Interviewer: The target is the MCM-like protein MJ0961 from Methanocaldococcus jannaschii: RNEELIETLNELGRKKNIIDILSNYLISQIKGYELVKKAIFLQQIKGAFKFLPDGTPLRRDSHILLITDPGIGKSTMLRRIARLFPQNAYASVTTATGGGLTAIVTREATEIGDGWVVKPGVFVRANEGTACIDELTVDKNVMKYILEAMESQTIHVNKGGINVKLPARCAVLAACNPKRGRFDRNLTVIEQIDIPAPLLSRFDLIFPLMDKPNRKSDEEIAEHILNTHIETATKDYKILGAIDIDGITVDEKLLKYYIIYARSCAYIEENQDLYLGEFDETKLIMPYLTDKAKKMIKKYYLEMRKLGEGDNPIPITARQLEAIIRIAEMHAKARLSDKVEDVDAEVAISIIDDCLKQVAYD

The starting binder is a nanobody, numbered sequentially along its chain: EVQLVESGGGVVQPGGSLRLSCAASGFTFSEYTLYWYRQAAGIERELIASITTGGSTKYVDSVKGRFTISRDNSENTMYLQMNSLRAEDTGLYYCATEYYDFLTGSEYDYWGQGTLVTVSS

Structure prediction before any mutation:
């Protein structure tokens, strides 16, 4: 039984700033970028599991695009998330193919003769997890496969008498550099994105990460790196990969359990079986949207619709409304709440608003 | 895009040897069965050898014991070692693979441009 573990997880969830703490722990190799780290952490929690009246599940994943100057650590972030769970996967477009991302179909010799074999690609292996796609913009033909996989969330193989649909319901965490390899401060962010509009519109969150010279920030980064090396030298390996939160030692294992626990919403039911990466979908208790949160989200969306009536290169649509709702659900789940409250809506709005202001309004 | 590029063809006397190479790109080389075909003047292309991802090989009877197919997955290259060459081995040699395009739902036979082998005295 996991009663002691569940009590520890519930205690963590009651900490006021637990999301900020855990998001920084998740991506501890990089200083700064707190809002990006929070968004990536929330992405791992996933939105509420809900159905349309006809039984069709609603999408619960949010897609994140990082557009970075060199040396920010985008590949480090992506590889970190790819290793977080077995259902997460990593690919670089520089070495990937359309088949490697989706499915490979070939003949193999078997004991009974030649047969057709279907080998799942990155999007299929990342089903119910996160597909981390690095160097998104280096091959336009590969982008077409990524777009189709993100739109359909299935990979259909019809070859040699094989007719199967492979599920590819995954979150996407993608990264690229600007058109010219580095941001030009004389250009808007949107002018420097080398991604066709259909694919760009599939990303709920687009974060430009610029290497801006800042003496205070550089000093803080240097201090963080130096302090990490000092702590490493003075503690054993297990302690070095852990943090303390009010007497609770949080390591990689406890972080993973917290994310799975938050996903499953099992914290409301004492008799739930908690399995890493597995849960009974019929027993999930998902946070519901309170009236106050609903009004806040609706007000923000309608205000943004008015602003977007001009020459907005990223159209403000119902997709953005759904993205705000999903992020608010992720935040409520991350603090182990059965309600999406105004605090959750406020965070979701601030994340979306920050992304839109950096990309669309400049 | 899928590309297959053959090399190593040339002129050789009967009884001689040649080694053909096929450099591949644009697909996950190690996951596909690969083929060598040849085409003599005025004749349809003929499958002469295949090699699976696991290294299992098959040959047409006319080349068994004389030709050896191999692959180097680390270099994305397939080879055909041709020994004891005969005049009837003269032709254009192609490497090929069968590729399934998820995006279009289409099945493709991808071919190289071919490399010419001439066996003459």
């Amino acid at each position: 039984r996991n009663e002691e573990l569940i009590e520890t997880l519930n205690e963590l969830g009651r900490k006021k700033n637990i999301i900020d703490i855990l998001s920084n722990y998740l991506i501890s190799q990089i200083k700064g970028y707190e809002l990006v780290k929070k968004a990536i952490f929330l992405q791992q929690i996933k939105g509420a599991f809900k159905f349309l009246p006809d039984g069709t599940p609603l999408r619960r994943d949010s897609h994140i695009l990082l557009i970075t100057d060199p040396g920010i650590g985008k590949s480090t972030m992506l590889r970190r998330i790819a290793r977080l769970f077995p259902q997460n996967a990593y690919a670089s477009v520089t070495t990937a193919t359309g088949g490697g991302l989706t499915a490979i179909v070939t003949r193999e010799a078997t004991e009974i003769g030649d047969g057709w074999v279907v080998k799942p690609g990155v999007f299929v292996r990342a089903n119910e997890g996160t597909a981390c796609i690095d160097e998104l913009t280096v091959d336009k033909n590969v982008m077409k496969y990524i777009l189709e996989a993100m739109e359909s969330q299935t990979i259909h193989v019809n070859k040699g008498g094989i007719n199967v649909k492979l599920p590819a319901r995954c979150a996407v965490l993608a990264a690229c550099n600007p058109k010219r390899g580095r941001f030009d401060r004389n250009l808007t962010v949107i002018e420097q994105i080398d991604i066709p509009a259909p694919l760009l519109s599939r990303f709920d969150l687009i974060f430009p990460l610029m290497d801006k010279p800042n003496r205070k920030s550089d000093e803080e980064i240097a201090e963080h790196i130096l302090n990490t090396h000092i702590e490493t030298a003075t503690k054993d390996y297990k302690i070095l990969g852990a943090i303390d939160i009010d007497g609770i030692t949080v390591d990689e294992k406890l972080l993973k359990y917290y994310i799975i626990y938050a996903r499953s919403c099992a914290y409301i039911e004492e008799n739930q079986d908690l399995y890493l990466g597995e849960f009974d979908e019929t027993k999930l208790i998902m946070p519901y949207l309170t009236d106050k949160a609903k009004k806040m989200i609706k007000k923000y969306y309608l205000e943004m619709r008015k602003l977007g009536e001009g020459d907005n290169p990223i159209p403000i649509t119902a997709r953005q409304l759904e993205a705000i709702i999903r992020i608010a659900e992720m935040h409520a789940k991350a603090r182990l709440s059965d309600k999406v409250e105004d605090v959750d809506a406020e965070v979701a709005i601030s994340i979306i608003d920050d992304c839109l202001k950096q990309v669309a309004y400049d | 895009e899928v590309q297959l590029v053959e090399s190593g063809g040339g002129v050789v006397q009967p009884g001689g040897s040649l080694r053909l190479s096929c450099a591949a790109s644009g697909f996950t080389f190690s996951e596909y069965t690969l083929y060598w075909y040849r085409q003599a003047a005025g004749i349809e292309r003929e499958l002469i050898a295949s090699i699976t991802t696991g290294g299992s090989t098959k040959y047409v009877d006319s080349v068994k014991g004389r030709f050896t197919i191999s692959r180097d997955n680390s270099e994305n290259t397939m080879y055909l070692q041709m020994n004891s060459l005969r005049a009837e081995d003269t032709g254009l040699y192609y490497c090929a693979t069968e590729y399934y395009d998820f995006l279009t739902g289409s099945e493709y036979d991808y071919w190289g441009q071919g490399t010419l082998v001439t066996v003459s005295s």

Designer: Every structure and binding effect here is a computed estimate, with no experiment to confirm it.

Interviewer: Tell me what the binder mutations p.Glu31Ser, p.Thr52Asp, p.Lys58Asn and p.Glu98Asp together do to predicted affinity.

Designer: They raise predicted affinity, and this variant becomes the current lead. The starting nanobody cannot be placed reliably, but this one can. In CDR2, Asp52 forms a salt bridge with target Lys119, while Asn58 rests against target Glu108 and hydrogen-bonds to the backbone of target Ala109. Asp98 in CDR3 meets target Trp116, and Ser31 in CDR1 grazes target Thr97. No single mutation can take the credit.

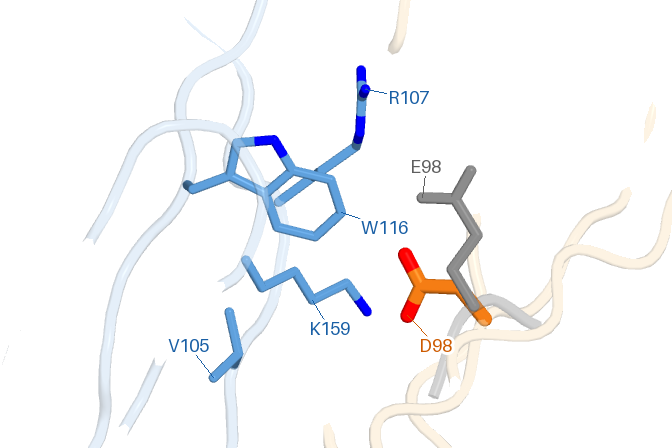
The p.Glu98Asp site, with the old side chain gray, the new one orange, and target Val105, Arg107, Trp116 and Lys159 blue. Only one of the repeated predictions is pictured each time, with dashes for its possible hydrogen bonds; only those that persist from model to model count as bonds in the text.

Interviewer: Is complex formation favoured or disfavoured by p.Thr33Ala with p.Ser56Asp?

Designer: Neither, by prediction, so the current lead stays. Alanine at CDR1 position 33 lies against target Thr106, as threonine does. In CDR2, Asp56 gains a salt bridge to target Lys119 where serine has no lasting contact, and binder Tyr37 hydrogen-bonds to target Asp114. These additions bring no net gain.

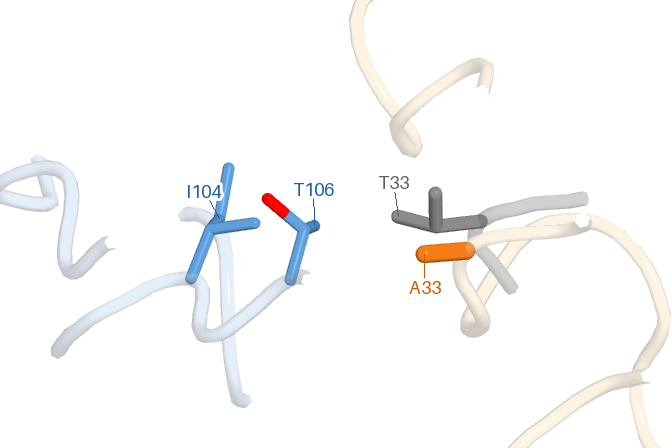
The p.Thr33Ala site with target Ile104 and Thr106.

Interviewer: Does the p.Leu103Tyr variant represent an improvement in modelled binding?

Designer: No, the prediction is probably a regression, and it is dropped. Leu103 in CDR3 nestles against target Lys144, Tyr145 and Glu148. With tyrosine, the complex has no trustworthy arrangement. The larger, rigid ring may fit poorly against that helix.

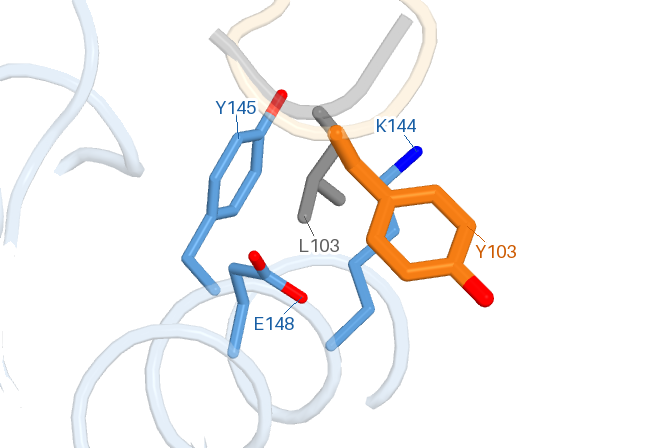
The p.Leu103Tyr site with target Lys144, Tyr145 and Glu148.

Interviewer: Predict the direction in which p.Ser56Asp alone shifts affinity.

Designer: Neither direction; predicted affinity is about unchanged, so Ser56 stays. Serine has no regular partner, and aspartate only brushes target Lys119 here. Placing opposite charges near each other is apparently not enough.

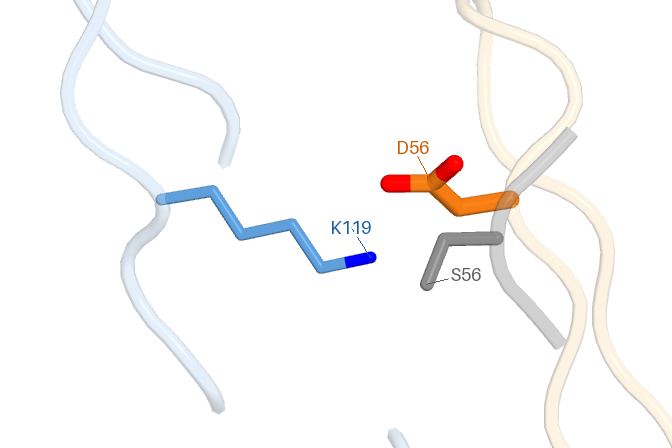
The p.Ser56Asp site with target Lys119.

Interviewer: Is the interaction likely to be reinforced by p.Ser31Asp together with p.Ser56Asp?

Designer: Yes, it is predicted to be reinforced, and both enter the current lead. Binder Asp31 grazes target Thr97 just as serine does, Asp56 brushes target Lys119, and Tyr99 in CDR3 gains a hydrogen bond to target Tyr145. Since Asp56 alone is neutral, I infer that Asp31 or the combination helps, though their own faint contacts do not explain how.

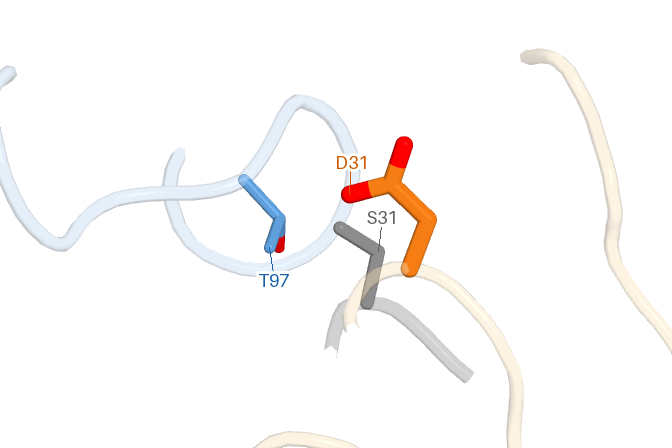
The p.Ser31Asp site with target Thr97.

Interviewer: Is the p.Tyr100Trp variant predicted to bind less well than the current lead?

Designer: Yes, slightly weaker binding is predicted, so tyrosine stays. Tyr100 in CDR3 lies along target Val157, Asn158 and Lys159, hydrogen-bonding to the backbone of that asparagine. Tryptophan keeps target Val157 and Lys159 and reaches Val105 and His156, but loses Asn158. The broader ring seemingly fails to repay the lost hydrogen bond.

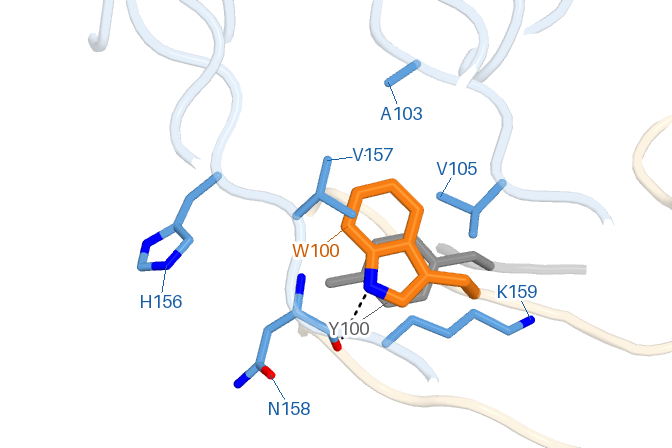
The p.Tyr100Trp site with target Val105, His156, Val157, Asn158 and Lys159.

Interviewer: Tell me what p.Asp31Ser with p.Thr33Ser does to computed affinity.

Designer: The pair leaves predicted affinity about unchanged and is not kept. Binder position 31 loses its light touch on target Thr97, Ser33 preserves the contact with target Thr106, and binder Ser50 gains a hydrogen bond to the backbone of target Arg107. Asp31 therefore looks dispensable in this setting.

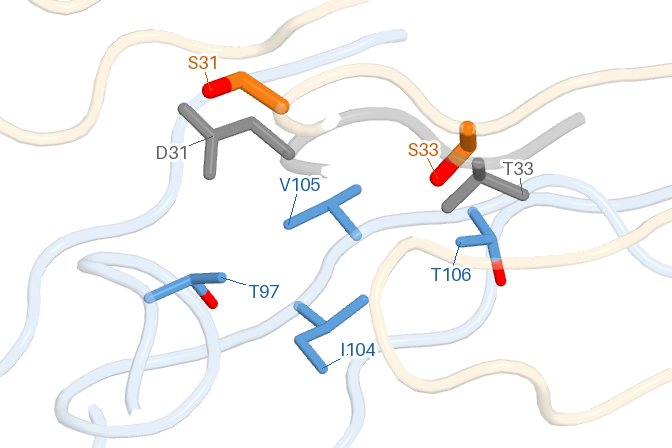
The p.Thr33Ser and p.Asp31Ser sites with target Thr97, Ile104, Val105 and Thr106.

Interviewer: Is complex formation favoured or disfavoured by p.Asp61Lys?

Designer: Disfavoured, according to the prediction, so the current lead stands. The mutation reverses a framework charge, but neither side chain holds a contact with the target, so the contacts leave the loss unexplained.

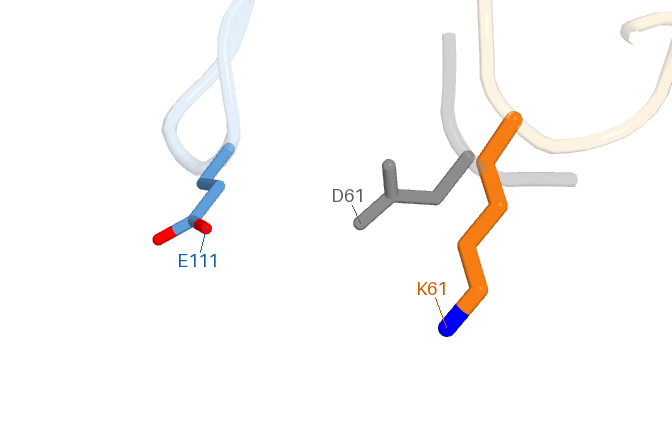
The p.Asp61Lys site with target Glu111.

Interviewer: Does combining p.Thr33Gln, p.Gly54Tyr, p.Asp61Lys and p.Ser106Thr improve modelled binding?

Designer: Yes, a predicted improvement, and all four are carried forward. Gln33, longer than threonine, keeps target Thr106, adds target Ile104 and hydrogen-bonds to the backbone of target Val105. In CDR2, where Gly54 has no partner, tyrosine covers target Gly100 and Ile104 and bonds to the former's backbone. Binder Tyr35 also gains a hydrogen bond to target Thr106. The binder's Lys61 and Thr106 make no lasting contact, which makes Gln33 and Tyr54 plausible contributors, although neither is isolated.

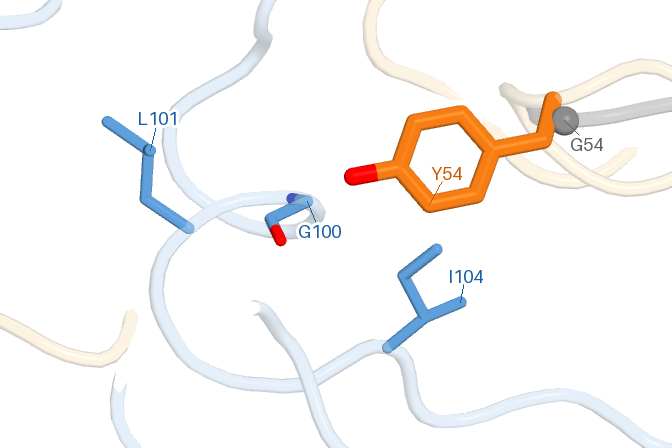
The p.Gly54Tyr site with target Gly100, Leu101 and Ile104.

Interviewer: Predict the direction in which p.Tyr32His with p.Gln33Thr shifts affinity.

Designer: Neither direction; computed affinity is about the same, and the current lead remains. CDR1 position 32 has no firm contact either way. Thr33 retains only target Thr106, and the hydrogen bonds from binder Tyr35 and Tyr99 disappear. Meanwhile, binder Asp31 settles against target Thr97 and binder Lys61 forms a salt bridge with target Glu111, which may compensate.

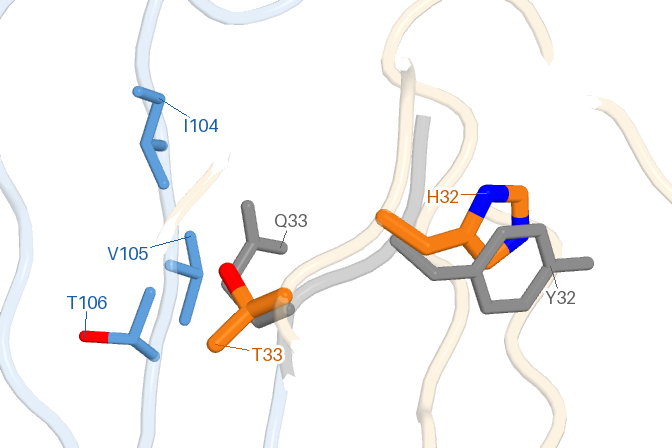
The p.Gln33Thr and p.Tyr32His sites with target Ile104, Val105 and Thr106.

Interviewer: Is the interaction likely to be reinforced by p.Gln33Thr with p.Thr53Gln?

Designer: No, it is predicted to be slightly undermined, so neither is kept. In CDR2, Gln53 turns threonine's glancing contacts into a hydrogen bond with target Thr97 and packing against target Ile104. However, binder position 33 gives up target Ile104 and Val105. CDR3 also loosens: Tyr99 loses its bond to target Tyr145, Tyr100 leaves target Val157, and Phe102 leaves target Ile155. Those losses may outweigh the local gain.

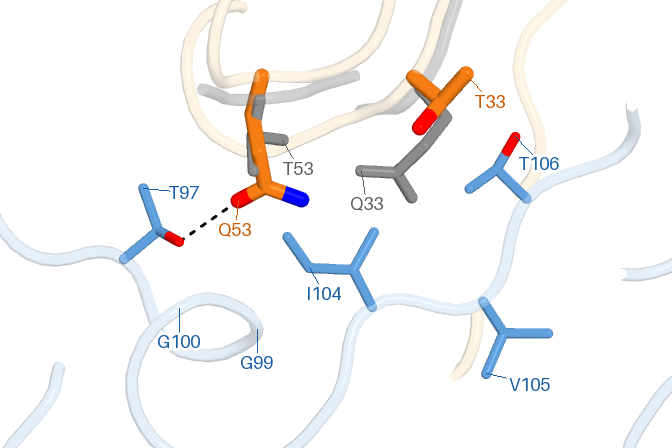
The p.Gln33Thr and p.Thr53Gln sites with target Thr97, Ile104, Val105 and Thr106.

Interviewer: Is weaker binding predicted for p.Gln33Thr with p.Tyr110Ser?

Designer: Yes, weaker binding is expected, and the current lead holds. Thr33 again keeps only target Thr106, and binder Tyr35 loses its bond to that residue. Neither tyrosine nor serine at CDR3 position 110 engages the target. A ring there might support the loop, but this pair cannot separate the two effects.

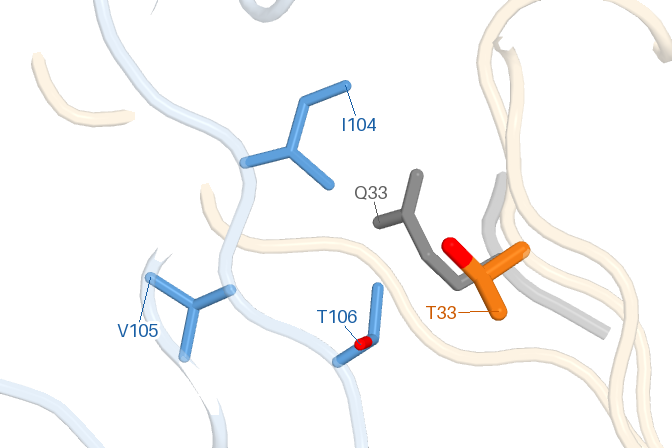
The p.Gln33Thr site with target Ile104, Val105 and Thr106.

Interviewer: Tell me what p.Ser30Arg, p.Gln33Thr, p.Phe102Trp, p.Thr106Ser and p.Tyr110His together do to predicted affinity.

Designer: They raise modelled affinity, and all five join the current lead. In CDR3, Phe102 touches target Ala103, Val105, Ile155 and Val157. Tryptophan keeps target Ile155, reaches target Thr102, Tyr145 and Glu148, and hydrogen-bonds to that threonine. Its ring NH, which phenylalanine lacks, may suit this partly polar site, though the credit is shared.

Arg30 in CDR1 skims target Thr94 and Thr95 as well as Thr97, while binder positions 106 and 110 remain unengaged. Thr33 keeps only target Thr106, and the bonds from binder Tyr35 and Tyr99 go. Binder Asp31, Tyr100 and Asp101 gain packing against target Thr97, Val105 and Tyr145, respectively.

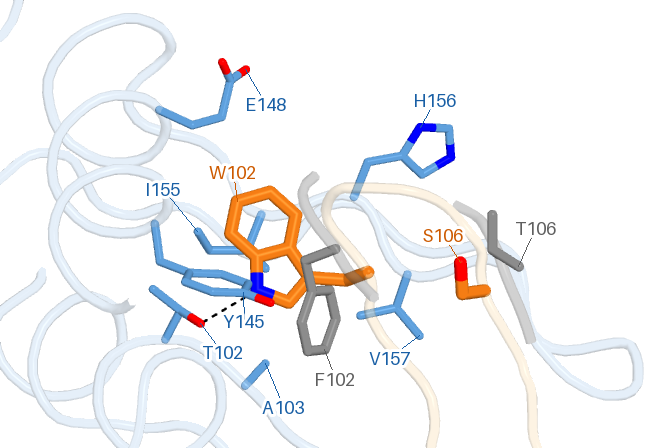
The p.Phe102Trp and p.Thr106Ser sites with target Thr102, Ala103, Tyr145, Glu148, Ile155 and Val157.

Interviewer: Is complex formation favoured or disfavoured by p.Tyr99His with p.Asp109Glu?

Designer: Neither; formation is predicted to be essentially unaffected, and the pair is set aside. In CDR3, His99 loses tyrosine's faint contact with target Tyr145, while Glu109 makes a salt bridge to target Arg107 that the shorter aspartate lacks. Binder Arg30, Tyr37 and Lys61 also gain polar links to target Thr95, Arg107 and Glu111, respectively. Such links may only repay the cost of displacing water.

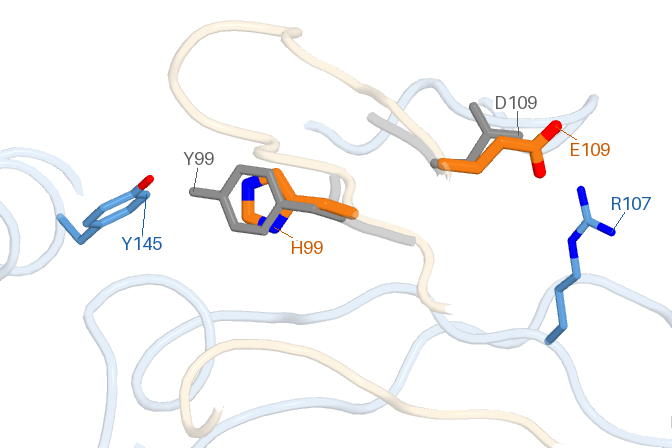
The p.Asp109Glu and p.Tyr99His sites with target Arg107 and Tyr145.

Interviewer: Does the variant with p.Thr97Lys, p.Trp102Phe and p.Ser106Thr represent an improvement?

Designer: No, a large predicted regression, and it is discarded. The binder no longer sits convincingly on the target, so new contacts cannot be read. Of these CDR3 residues, only Trp102 grips the target in the current lead. However, binder Phe102 and Thr106 coexist in an earlier lead, so suspicion falls on Lys97, whose long, charged side chain might disturb the loop's base.

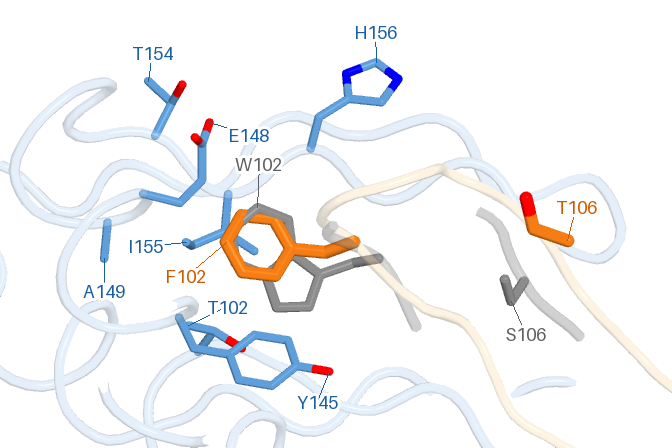
The p.Trp102Phe and p.Ser106Thr sites with target Thr102, Tyr145, Glu148 and Ile155.

Interviewer: Predict the direction in which p.Tyr99Thr shifts affinity.

Designer: Slightly downward in the prediction, so Tyr99 stays. Threonine trades a light touch on target Tyr145 for equally light ones on target Val105 and Trp116. Binder Tyr100 gains target Trp116 but loses packing with target Asn158, and binder Trp102 gains target Ala103. The smaller residue may let the loop settle a little less favourably.

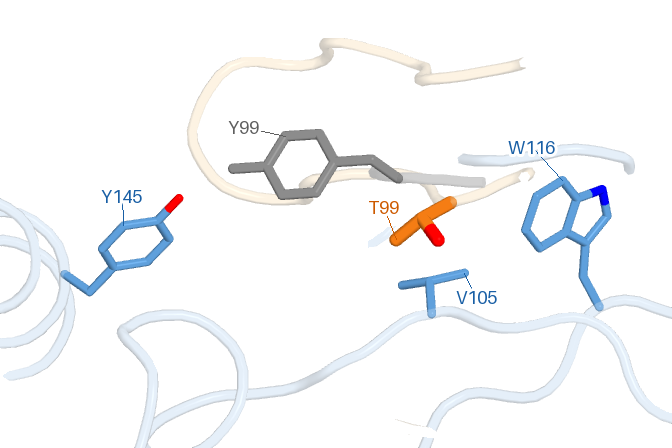
The p.Tyr99Thr site with target Val105, Trp116 and Tyr145.

Interviewer: Is the interaction likely to be reinforced by p.Thr33Gln with p.Lys61Ala?

Designer: Yes, reinforcement is predicted, and this becomes the current lead. Gln33 again adds target Ile104 and the backbone bond to target Val105. Binder Tyr35, Ser50 and Tyr99 gain hydrogen bonds to target Thr106, Arg107 and Tyr145, respectively, while binder Asp31 loses its packing with target Thr97. Framework position 61 has no stable contact before or after. The contacts point toward glutamine, but removing the lysine may also help.

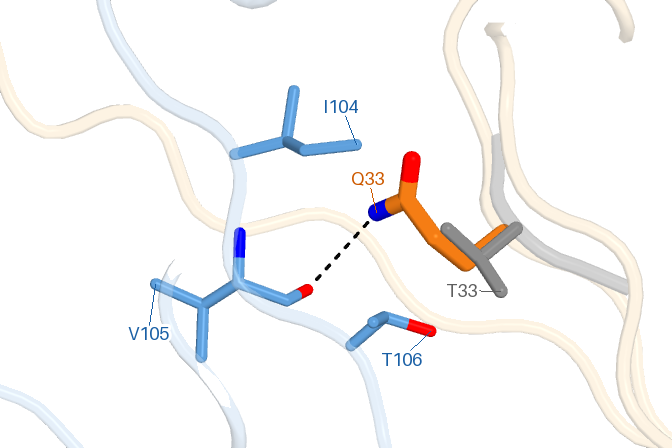
The p.Thr33Gln site with target Ile104, Val105 and Thr106.

Interviewer: Would the p.Asp101Val variant be expected to bind less well than the current lead?

Designer: Yes, far weaker binding is predicted, so aspartate stays. Asp101 in CDR3 presses against target Tyr145 and hydrogen-bonds to it. With valine, no dependable placement emerges. Its branched, nonpolar side chain cannot make that bond and may also distort the loop.

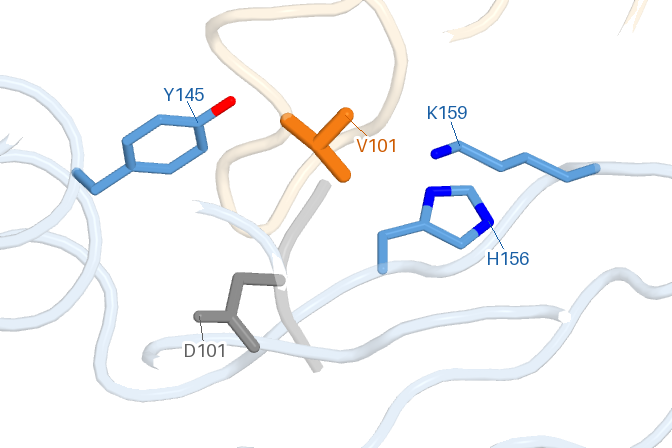
The p.Asp101Val site, with the old binder laid onto the new pose, and target Tyr145, His156 and Lys159.

Interviewer: Which design comes out best overall?

Designer: The lead that gains p.Thr33Gln and p.Lys61Ala. It is predicted to bind far better than the start, with moderate confidence in its interface: EVQLVESGGGVVQPGGSLRLSCAASGFTFRDYQLYWYRQAAGIERELIASIDTYGDTNYVASVKGRFTISRDNSENTMYLQMNSLRAEDTGLYYCATDYYDWLTGSEYDHWGQGTLVTVSS

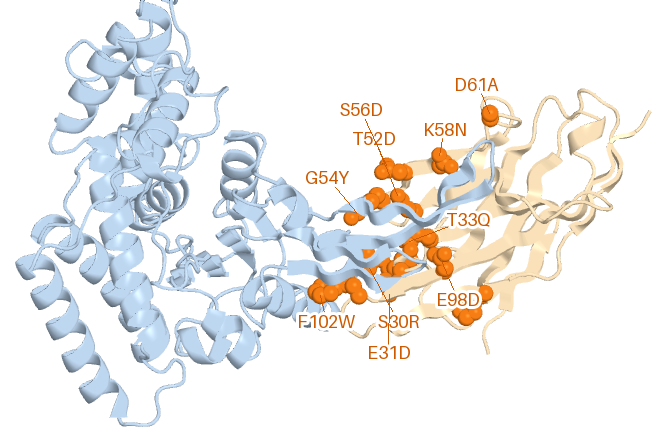
The whole final complex, with the target pale blue, the binder pale orange and side chains that differ from the start as orange spheres.

Interviewer: What does this target want from a binder?

Designer: The predictions favour side chains that combine packing with hydrogen bonding. In CDR3, that means Tyr100 along target Val157 to Lys159, Asp101 on target Tyr145, and Trp102 between target Thr102, Tyr145, Glu148 and Ile155. Aliphatic Leu103 rests on the helix bearing target Tyr145. Binder Asp98, Tyr99 and Glu107 add contacts with target Trp116, Tyr145 and Lys159, respectively. Single mutations support Asp101 most strongly, Tyr99 and Tyr100 modestly, and Leu103 tentatively.

Along the target strand from Ile104 to Ala109, the models favour polar groups that reach the backbone, supplied by binder Gln33, Tyr35, Ser50 and Asn58, with nonpolar packing from framework Leu47 and Val60. Binder Tyr54 bonds to the backbone of target Gly100 and Pro120, and the acidic binder residues Asp52 and Asp56 pair with target Lys119. All the adopted mutations arrive in groups, so their individual worth is less certain.

The predictions argue against valine at binder position 101, probably tyrosine at 103, and, more mildly, tryptophan at 100 or threonine at 99. Lysine at 61 is unfavourable alone, while lysine at 97 and serine at 110 are suspect. Extra salt bridges do not reliably help, so the predictions favour preserving the CDR3 fit and the backbone hydrogen bonds first.